# Fitting a helical minibinder to PsbP

A lone tryptophan sits in our target site, on a strand flanked by phenylalanines, small polar residues and a nearby helix. The site belongs to a PsbP protein from Flavobacteriaceae, and the prospective partner is a 64-residue minibinder with two helices joined by an acidic loop.

The target sequence: MNFKITILTLLITFHCFAQDNWQTYTKDNYTIDYPSDWTYSNQKPQPTIQFVLKASPNSAKNDQFQENINLNLEFLKQDKINLDSYINTTIKQILSQVNDAQIIENKLIKSNDLDAKLFVWSGSFGNGIVLKFRQLVFIKNKTAYVLTLTCTETDYESYINIGNKIFNSFKFKN

The starting binder: MSREEKIEMFKEMMEEFEEKRKKFDEEEEKENDDDDDDFERARLLDTQIAVAFENIFGDDDEEE

Predicted starting complex, target first:
């Protein structure tokens, strides 16, 4: 095998293996894992967004929306705000402000040894765009941790498994 | 609809969404006339909508 063929074969093999690998994002008090073909973004659309993980451009090729996972932290000033009241307020806002809003799931689960809400909703955002949001919400130290998978309604089902794997990889340090 | 028309429509919808949120916050403030602080609740929805719109609009202008 000549040198040129060996180099090309090695490059192709490397790209295939990189698609199966995962990476770890490490912060002071938590970690989260994501597939290496997802792109980590430091750009914060809002101040409370900690990160955005964007799905591979290949997986977004079927529509113009790039599915993503973000983490939002919200400090809760009031002691009486708990997981249920936080979600109930969010539901009121969704139903009041989002066209064609639907609450699809709202159930209590365990995550990181904490009570968490698995919260799924959808709505219309104009121009025929229907988005569906899968959120894992838990409160620690008066802070709401909100992991959100955002998809078009059409592509949502194909992202549930990988989204859950990413969600389940979230761990508090110590 | 052209790309420019789509961008303009999304900008108008974002402005309308922000106006609805302000009205919702004002109505919640009135309903909590006991001056409790639970009116200063979650901003989760605004944040998620802003992220969603940025992901829709970013693809065409950056690179191919």
């Amino acid at each position: 095998m000549n040198f040129k063929i060996t180099i090309l074969t090695l490059l192709i093999t490397f790209h295939c293996f990189a698609q199966d690998n995962w990476q770890t994002y490490t912060k002071d008090n938590y970690t989260i894992d994501y597939p290496s073909d997802w792109t980590y973004s430091n750009q914060k659309p809002q101040p409370t967004i900690q990160f955005v993980l964007k799905a591979s451009p290949n997986s977004a090729k079927n529509d113009q929306f790039q599915e993503n996972i973000n983490l939002n932290l919200e400090f809760l000033k009031q002691d009486k705000i708990n997981l249920d009241s936080y979600i109930n307020t969010t539901i009121k806002q969704i139903l009041s402000q989002v066209n064609d809003a639907q609450i699809i799931e709202n159930k209590l689960i365990k995550s990181n040894d904490l009570d968490a809400k698995l919260f799924v909703w959808s709505g219309s955002f104009g121009n025929g765009i229907v988005l569906k949001f899968r959120q894992l919400v838990f409160i620690k130290n008066k802070t709401a941790y909100v992991l959100t998978l955002t998809c078009t309604e059409t592509d949502y089902e194909s992202y549930i498994n990988i989204g859950n794997k990413i969600f389940n990889s979230f761990k508090f340090k110590n | 609809m052209s790309r420019e028309e789509k961008i303009e429509m999304f900008k108008e919808m974002m402005e309308e969404f922000e106006e609805k949120r302000k009205k919702f916050d004002e109505e919640e403030e009135k309903e909590n006339d006991d001056d409790d602080d639970d009116f200063e609740r979650a901003r989760l929805l605004d944040t998620q909508i802003a992220v969603a719109f940025e992901n829709i609009f970013g693809d065409d202008d950056e690179e191919e």

Every structure here is a prediction, and every effect on binding is a computed judgment of the interface rather than a measurement. In each round, a script mutates the parent sequence, meaning the best binder so far, and the variant is compared with that parent.

## The second helix and the loop before it

Round 1 changes binder arginine 43 to lysine, and the modelled interaction gets much stronger. The starting design has no reliable placement on the target, whereas this variant settles into one. Lys43, at the beginning of the second helix, rests against target Glu74 and hydrogen bonds to it through the backbone. Both side chains are positive, so charge alone cannot explain the gain. The variant becomes the parent sequence.

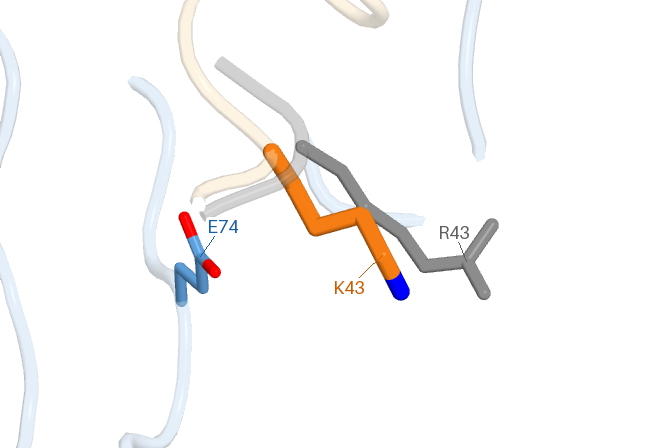
Arginine 43 to lysine beside target Glu74, with the old side chain in gray, the new one in orange and the target in blue. The close-ups each come from a single predicted structure, whose polar contacts are dashed; the description keeps to bonds found in a majority of the models.

Round 2 combines leucine 44 to isoleucine, alanine 52 to valine, asparagine 55 to leucine and glutamate 63 to leucine. The predicted effect is about neutral, and the parent stays.

Along the second helix, Ile44 keeps target Tyr86, Thr90 and Val146 but loses Gln135. Val52 presses against target Phe65, Leu131 and Phe133, which alanine only grazes. Leu55 gives up target Phe65 and a hydrogen bond to the Gln66 backbone, lying against target Lys54 and Asn68 instead. Position 63, in the tail, has no lasting contact either way. Gains and losses may simply cancel.

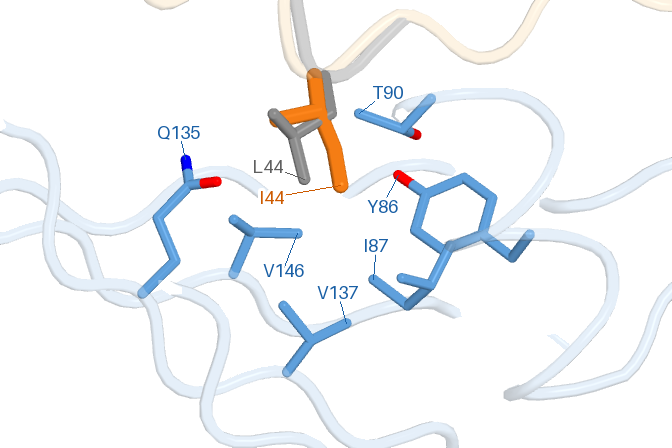
Leucine 44 to isoleucine, with target residues including Tyr86, Thr90, Gln135 and Val146.

Round 3 brings phenylalanine 10 to leucine, arginine 21 to threonine, alanine 42 to asparagine and glutamate 54 to isoleucine. The variant ranks about level with the parent and is not kept.

In the loop, Asn42 adds hydrogen bonds to target Thr90 and the Tyr86 backbone, while Thr21 in the first helix bonds to target Gln97. Ile54 meets target Pro45 as glutamate does, and position 10 loses its faint contacts. Elsewhere, binder Phe17 leaves target Gln97, and the loop loses hydrogen bonds to target Lys77 and Gln78. New hydrogen bonds need not add up to a net gain.

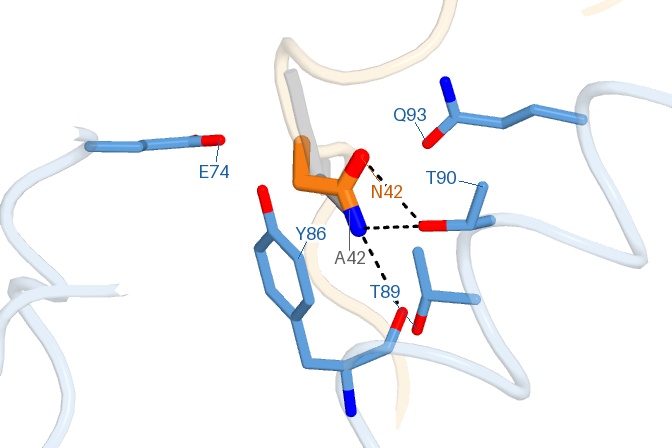
Alanine 42 to asparagine among target Glu74, Tyr86, Thr89, Thr90 and Gln93.

## The aromatic face of the first helix

Round 4 takes phenylalanine 17 to alanine, which is computed to be strongly unfavorable. In the parent, the ring lies against target Gln97. With only a methyl group there, the binder can no longer be placed with confidence. A flat ring offers a broad surface to a glutamine side chain, and alanine probably cannot span the gap.

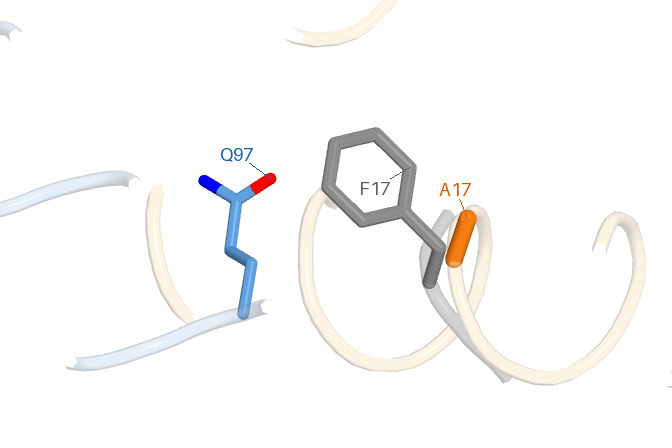
Phenylalanine 17 to alanine next to target Gln97.

In round 5, phenylalanine 24 to valine ranks far lower. Phe24, two turns along from Phe17, covers target Lys92, Gln93 and Ser96, and the variant has no dependable pose. Even polar residues present carbon surfaces that a ring can cover. Valine likely falls short of them, and its branching also suits a helix less well. Both phenylalanines stay.

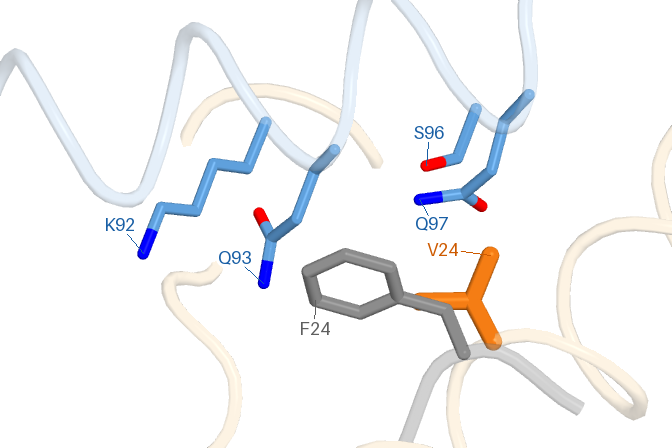
Phenylalanine 24 to valine beside target Lys92, Gln93, Ser96 and Gln97.

## Across the target's strands and helix

Round 6 changes lysine 6 to alanine, glutamate 40 to serine, glutamine 48 to glutamate and glutamate 54 to arginine. The modelled interaction gets much weaker, leaving no trustworthy structure to inspect.

In the parent, Gln48 hydrogen bonds to target Asn70 and Thr148, Glu40 bonds to the backbone of target Lys77 and Gln78, and Glu54 touches target Pro45. Lys6 has no stable partner. Glutamate at 48 would remove a hydrogen bond donor and put a charge beside target Phe133. That is a plausible cost, though it cannot be separated from the other mutations.

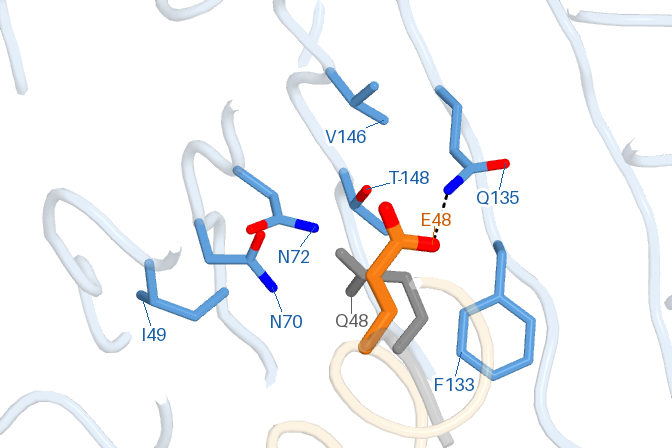
Glutamine 48 to glutamate, with target residues including Asn70, Asn72, Phe133 and Thr148.

Round 7 tries lysine 6 to arginine, phenylalanine 10 to glycine, methionine 13 to leucine and arginine 41 to tyrosine. The predicted effect is negative.

Arg41 in the loop touches target Gln93 and hydrogen bonds to Gln97, whereas tyrosine turns to target Ile81, Tyr86 and Thr89. Leu13 only brushes target Phe125, where methionine sits snugly, and neither Arg6 nor Gly10 holds a contact. The loop gains a backbone bond to target Glu74 but loses bonds to Lys77 and Gln78. Those trades may be poor ones, and glycine may also loosen the first helix.

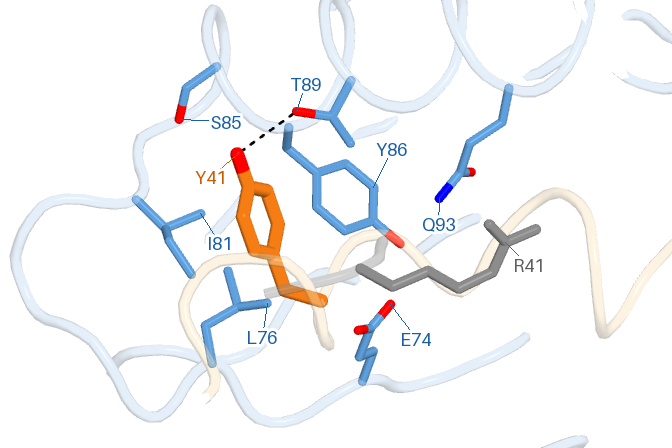
Arginine 41 to tyrosine, with target residues including Ile81, Tyr86, Thr89 and Gln93.

With methionine 1 to leucine, arginine 21 to tyrosine, phenylalanine 24 to leucine and leucine 45 to isoleucine, round 8 ranks far lower. No convincing pose emerges.

The parent's Leu45 nestles against target Ile94, Val98 and Trp121, the site's tryptophan, with Gln93 and Gln97 alongside. Isoleucine branches closer to the backbone and may fit this greasy patch poorly. However, the Phe24 ring is gone again, which could be enough on its own. Met1, on target Asn127, and Arg21, just reaching target Gln97, have less contact to lose.

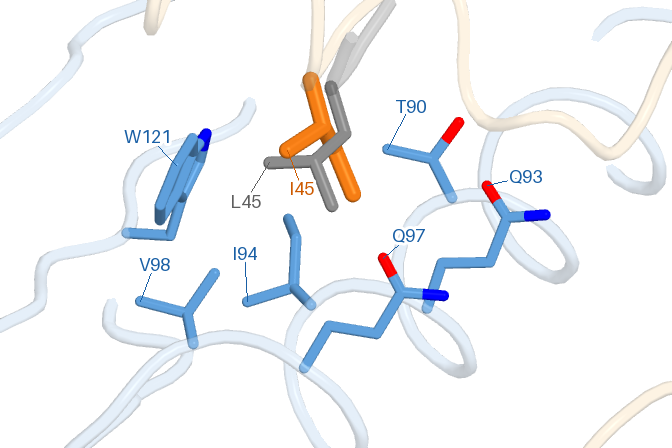
Leucine 45 to isoleucine, with target residues including Ile94, Val98 and Trp121.

Round 9 introduces lysine 20 to glutamate, leucine 45 to serine, glutamine 48 to asparagine and asparagine 55 to methionine. Together they are computed to be highly unfavorable, and the binder's position becomes uncertain.

Any of them could contribute. Serine is small and polar for the patch at target Trp121, and asparagine may be too short to bridge target Asn70 and Thr148. Methionine lacks an amide to bond with the target's Gln66 backbone. Glutamate reverses the charge of Lys20, which lies along target Gln97 and hydrogen bonds to Asn99.

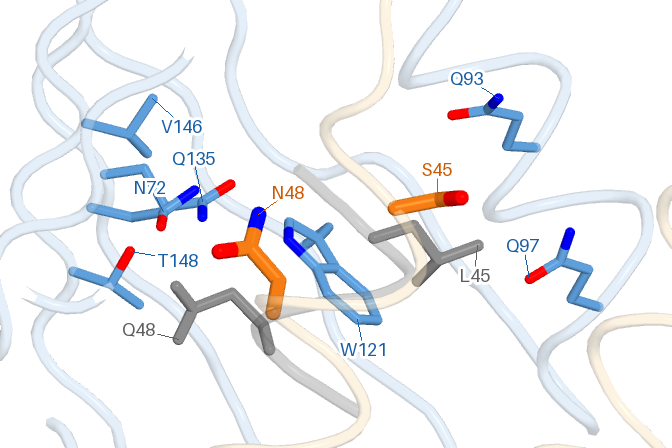
Glutamine 48 to asparagine and leucine 45 to serine, with target residues including Asn72, Gln97, Trp121 and Thr148.

Round 10 changes only lysine 20 to tyrosine, and the predicted effect is strongly negative. The variant finds no clear placement. Lysine's flexible chain can follow target Gln97 while its amine reaches Asn99, an arrangement that a rigid ring probably cannot copy.

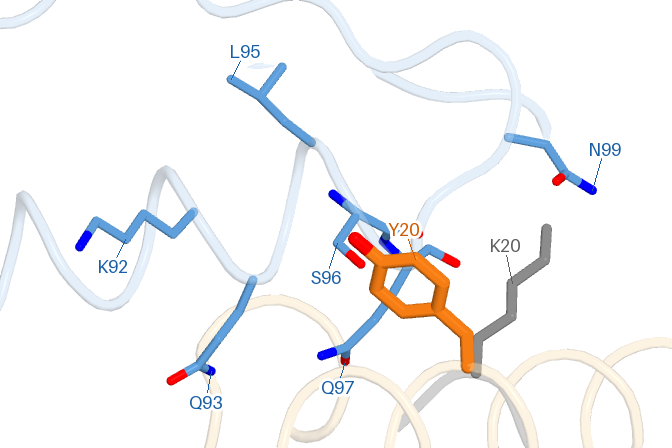
Lysine 20 to tyrosine, laid onto the parent's pose, near target Ser96, Gln97 and Asn99.

## The middle of the second helix

Round 11, threonine 47 to asparagine, makes the modelled interaction far weaker. Thr47 fits against target Gln46, Ile49 and Asn72, while the variant cannot be positioned reliably. Both side chains are polar, but threonine's compact shape and methyl group may better suit the target's isoleucine.

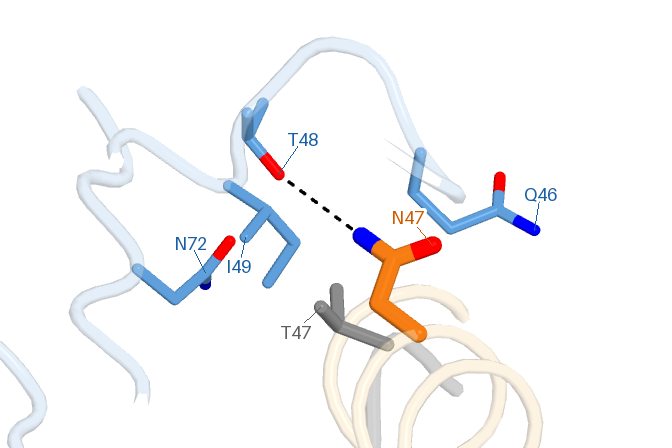
Threonine 47 to asparagine among target Gln46, Thr48, Ile49 and Asn72.

Round 12 converts the binder's own isoleucine 49 to glycine, and the design ranks much lower. Isoleucine leans on target Phe125, and with glycine no well-defined complex appears. Lost hydrophobic contact and a floppier helix are both reasonable explanations. The parent is still the sequence from round 1.

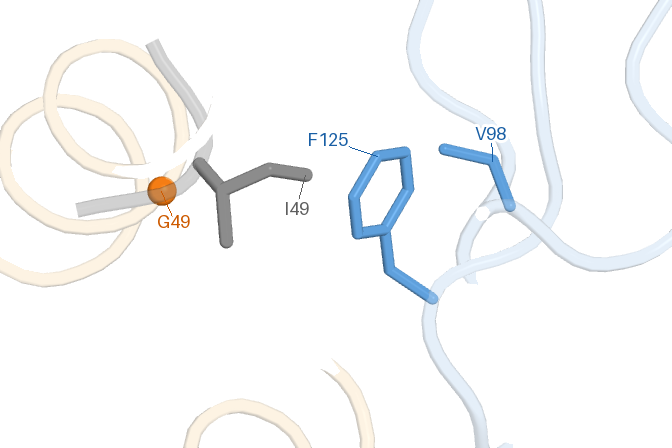
Isoleucine 49 to glycine beside target Val98 and Phe125.

Round 13 takes phenylalanine 53 to leucine, which is computed to be favorable. The contacts do not explain why: leucine only skims target Phe125, where the ring makes fuller contact, and binder Gln48 slips off target Phe133. Leu53 joins Lys43 in the parent sequence.

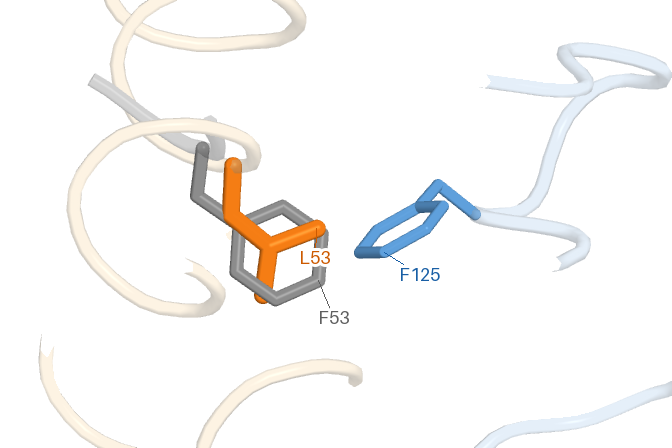
Phenylalanine 53 to leucine next to target Phe125.

## Where loop meets helix

In round 14, leucine 44 to proline has a large negative predicted effect. Leucine reaches target Tyr86, Thr90, Gln135 and Val146, while proline retains only Tyr86. Binder Glu40 also loses its hydrogen bonds to the target backbone, and binder Arg41 leaves target Gln93. Since isoleucine is tolerated in round 2, proline's short reach and constrained backbone are the likely problems.

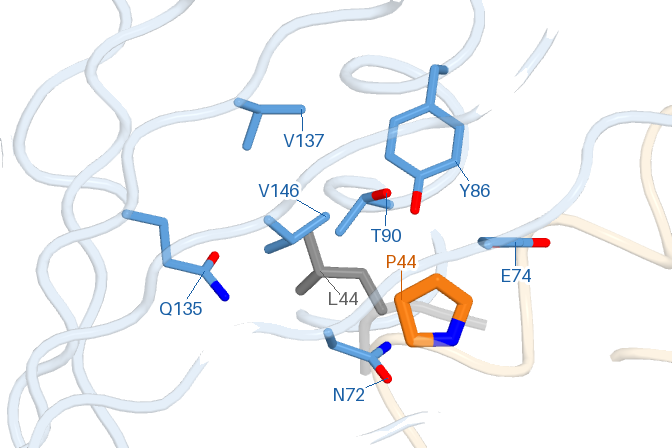
Leucine 44 to proline, with target residues including Tyr86, Thr90, Gln135 and Val146.

Round 15 changes lysine 43 to tyrosine, and the modelled interaction weakens sharply. Tyrosine hardly meets target Glu74 and loses the backbone hydrogen bond, which binder Leu44 picks up. Binder Asp38 and Glu40 both let go of target Gln78, suggesting that the bulky ring shifts the junction. Lysine stays.

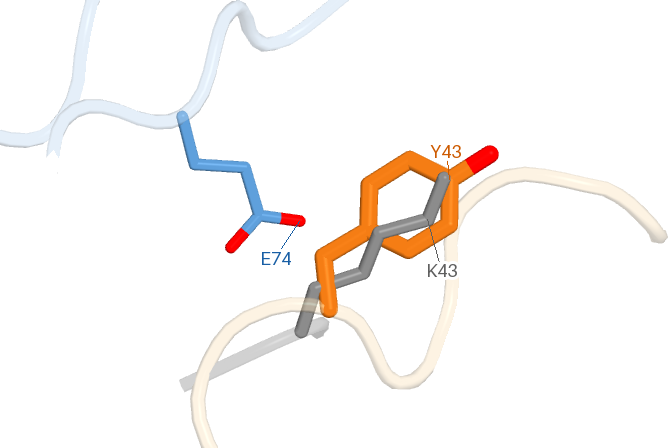
Lysine 43 to tyrosine beside target Glu74.

Round 16 combines glutamate 16 to lysine, phenylalanine 17 to glutamine, aspartate 35 to serine and lysine 43 to arginine. The variant ranks far lower and is dropped.

Gln17 replaces ring contact with a hydrogen bond to target Gln97. Ser35 loses a salt bridge to target Lys80, Lys16 loses a marginal contact with target Asn99, and binder Arg41 disengages from target Gln93 and Gln97. Arg43 meets target Glu74 just as lysine does, so contacts leave round 1's preference unexplained. Earlier single mutations make positions 17 and 43 both suspects.

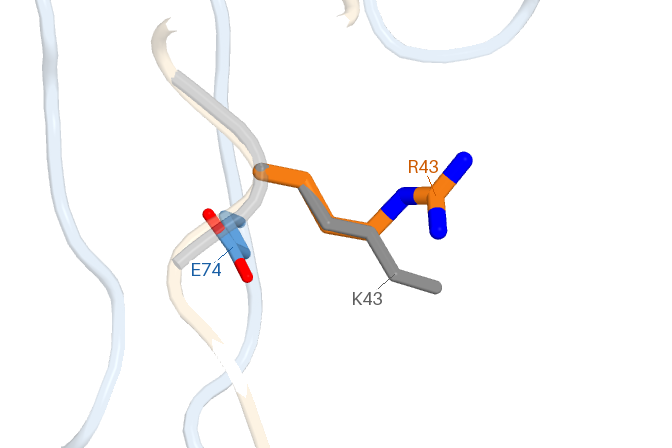
Lysine 43 to arginine beside target Glu74.

Round 17 brings glutamate 40 to leucine, alanine 42 to phenylalanine, isoleucine 49 to valine and asparagine 55 to glutamine. The modelled interaction gets stronger, and all four are carried forward.

Phe42 keeps alanine's contacts with target Tyr86, Thr89 and Gln93, and extends to Glu74, Leu76 and Ile81. Leu40 stays on target Ile81 but gives up glutamate's hydrogen bonds. Val49 still meets target Phe125, while Gln55 keeps asparagine's contacts and adds a hydrogen bond to target Asn68. Nearby, binder Leu44 gains a backbone bond to target Glu74 and loses touch with Thr90. Broader hydrophobic contact may outweigh the loop's lost polar bonds, but no single mutation can take the credit.

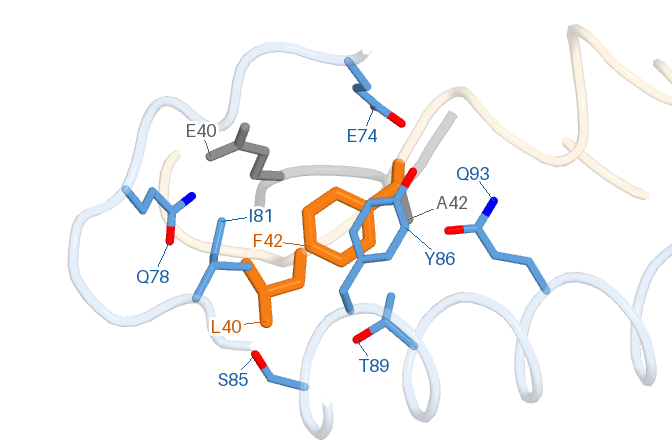
Alanine 42 to phenylalanine and glutamate 40 to leucine, with target residues including Glu74, Ile81, Tyr86 and Thr89.

## The whole interface

The best design comes from round 17, and its computed interaction ranks far higher than the starting binder's. It differs by Leu40, Phe42, Lys43, Val49, Leu53 and Gln55, and its interface is predicted with confidence.

Its sequence: MSREEKIEMFKEMMEEFEEKRKKFDEEEEKENDDDDDDFLRFKLLDTQVAVALEQIFGDDDEEE

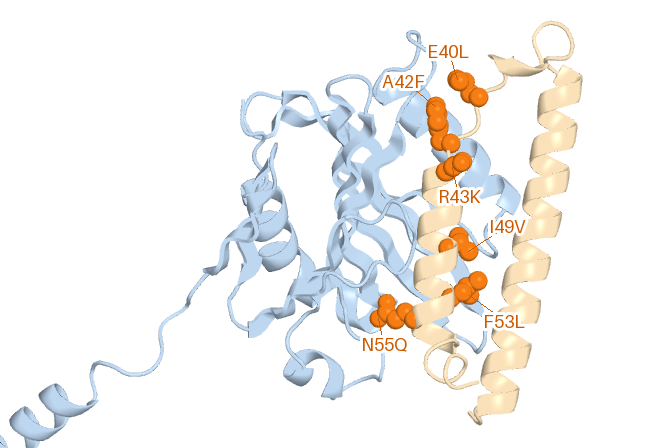
The final complex, with the target in pale blue, the binder in pale orange and side chains that differ from the start as orange spheres.

On the binder's first helix, the predictions favor phenylalanines at 17 and 24 with a flexible lysine at 20, together covering the target from Lys92 to Asn99. On the second, they favor lysine at 43 beside target Glu74, leucine or isoleucine at 44 against target Tyr86 and Val146, and threonine at 47. Aliphatic side chains at 49 and 53 suit the surface at target Phe125.

Evidence from grouped mutations is less certain. It points toward Leu45 against target Trp121, Gln48 bonding to target Asn70 and Thr148, Gln55 reaching target Gln66 and Asn68, and hydrophobic residues at 40 and 42 around target Ile81.

The predictions argue against shrinking the binder's rings at 17 and 24, and against tyrosine at 20, arginine or tyrosine at 43, proline at 44, asparagine at 47 and glycine at 49.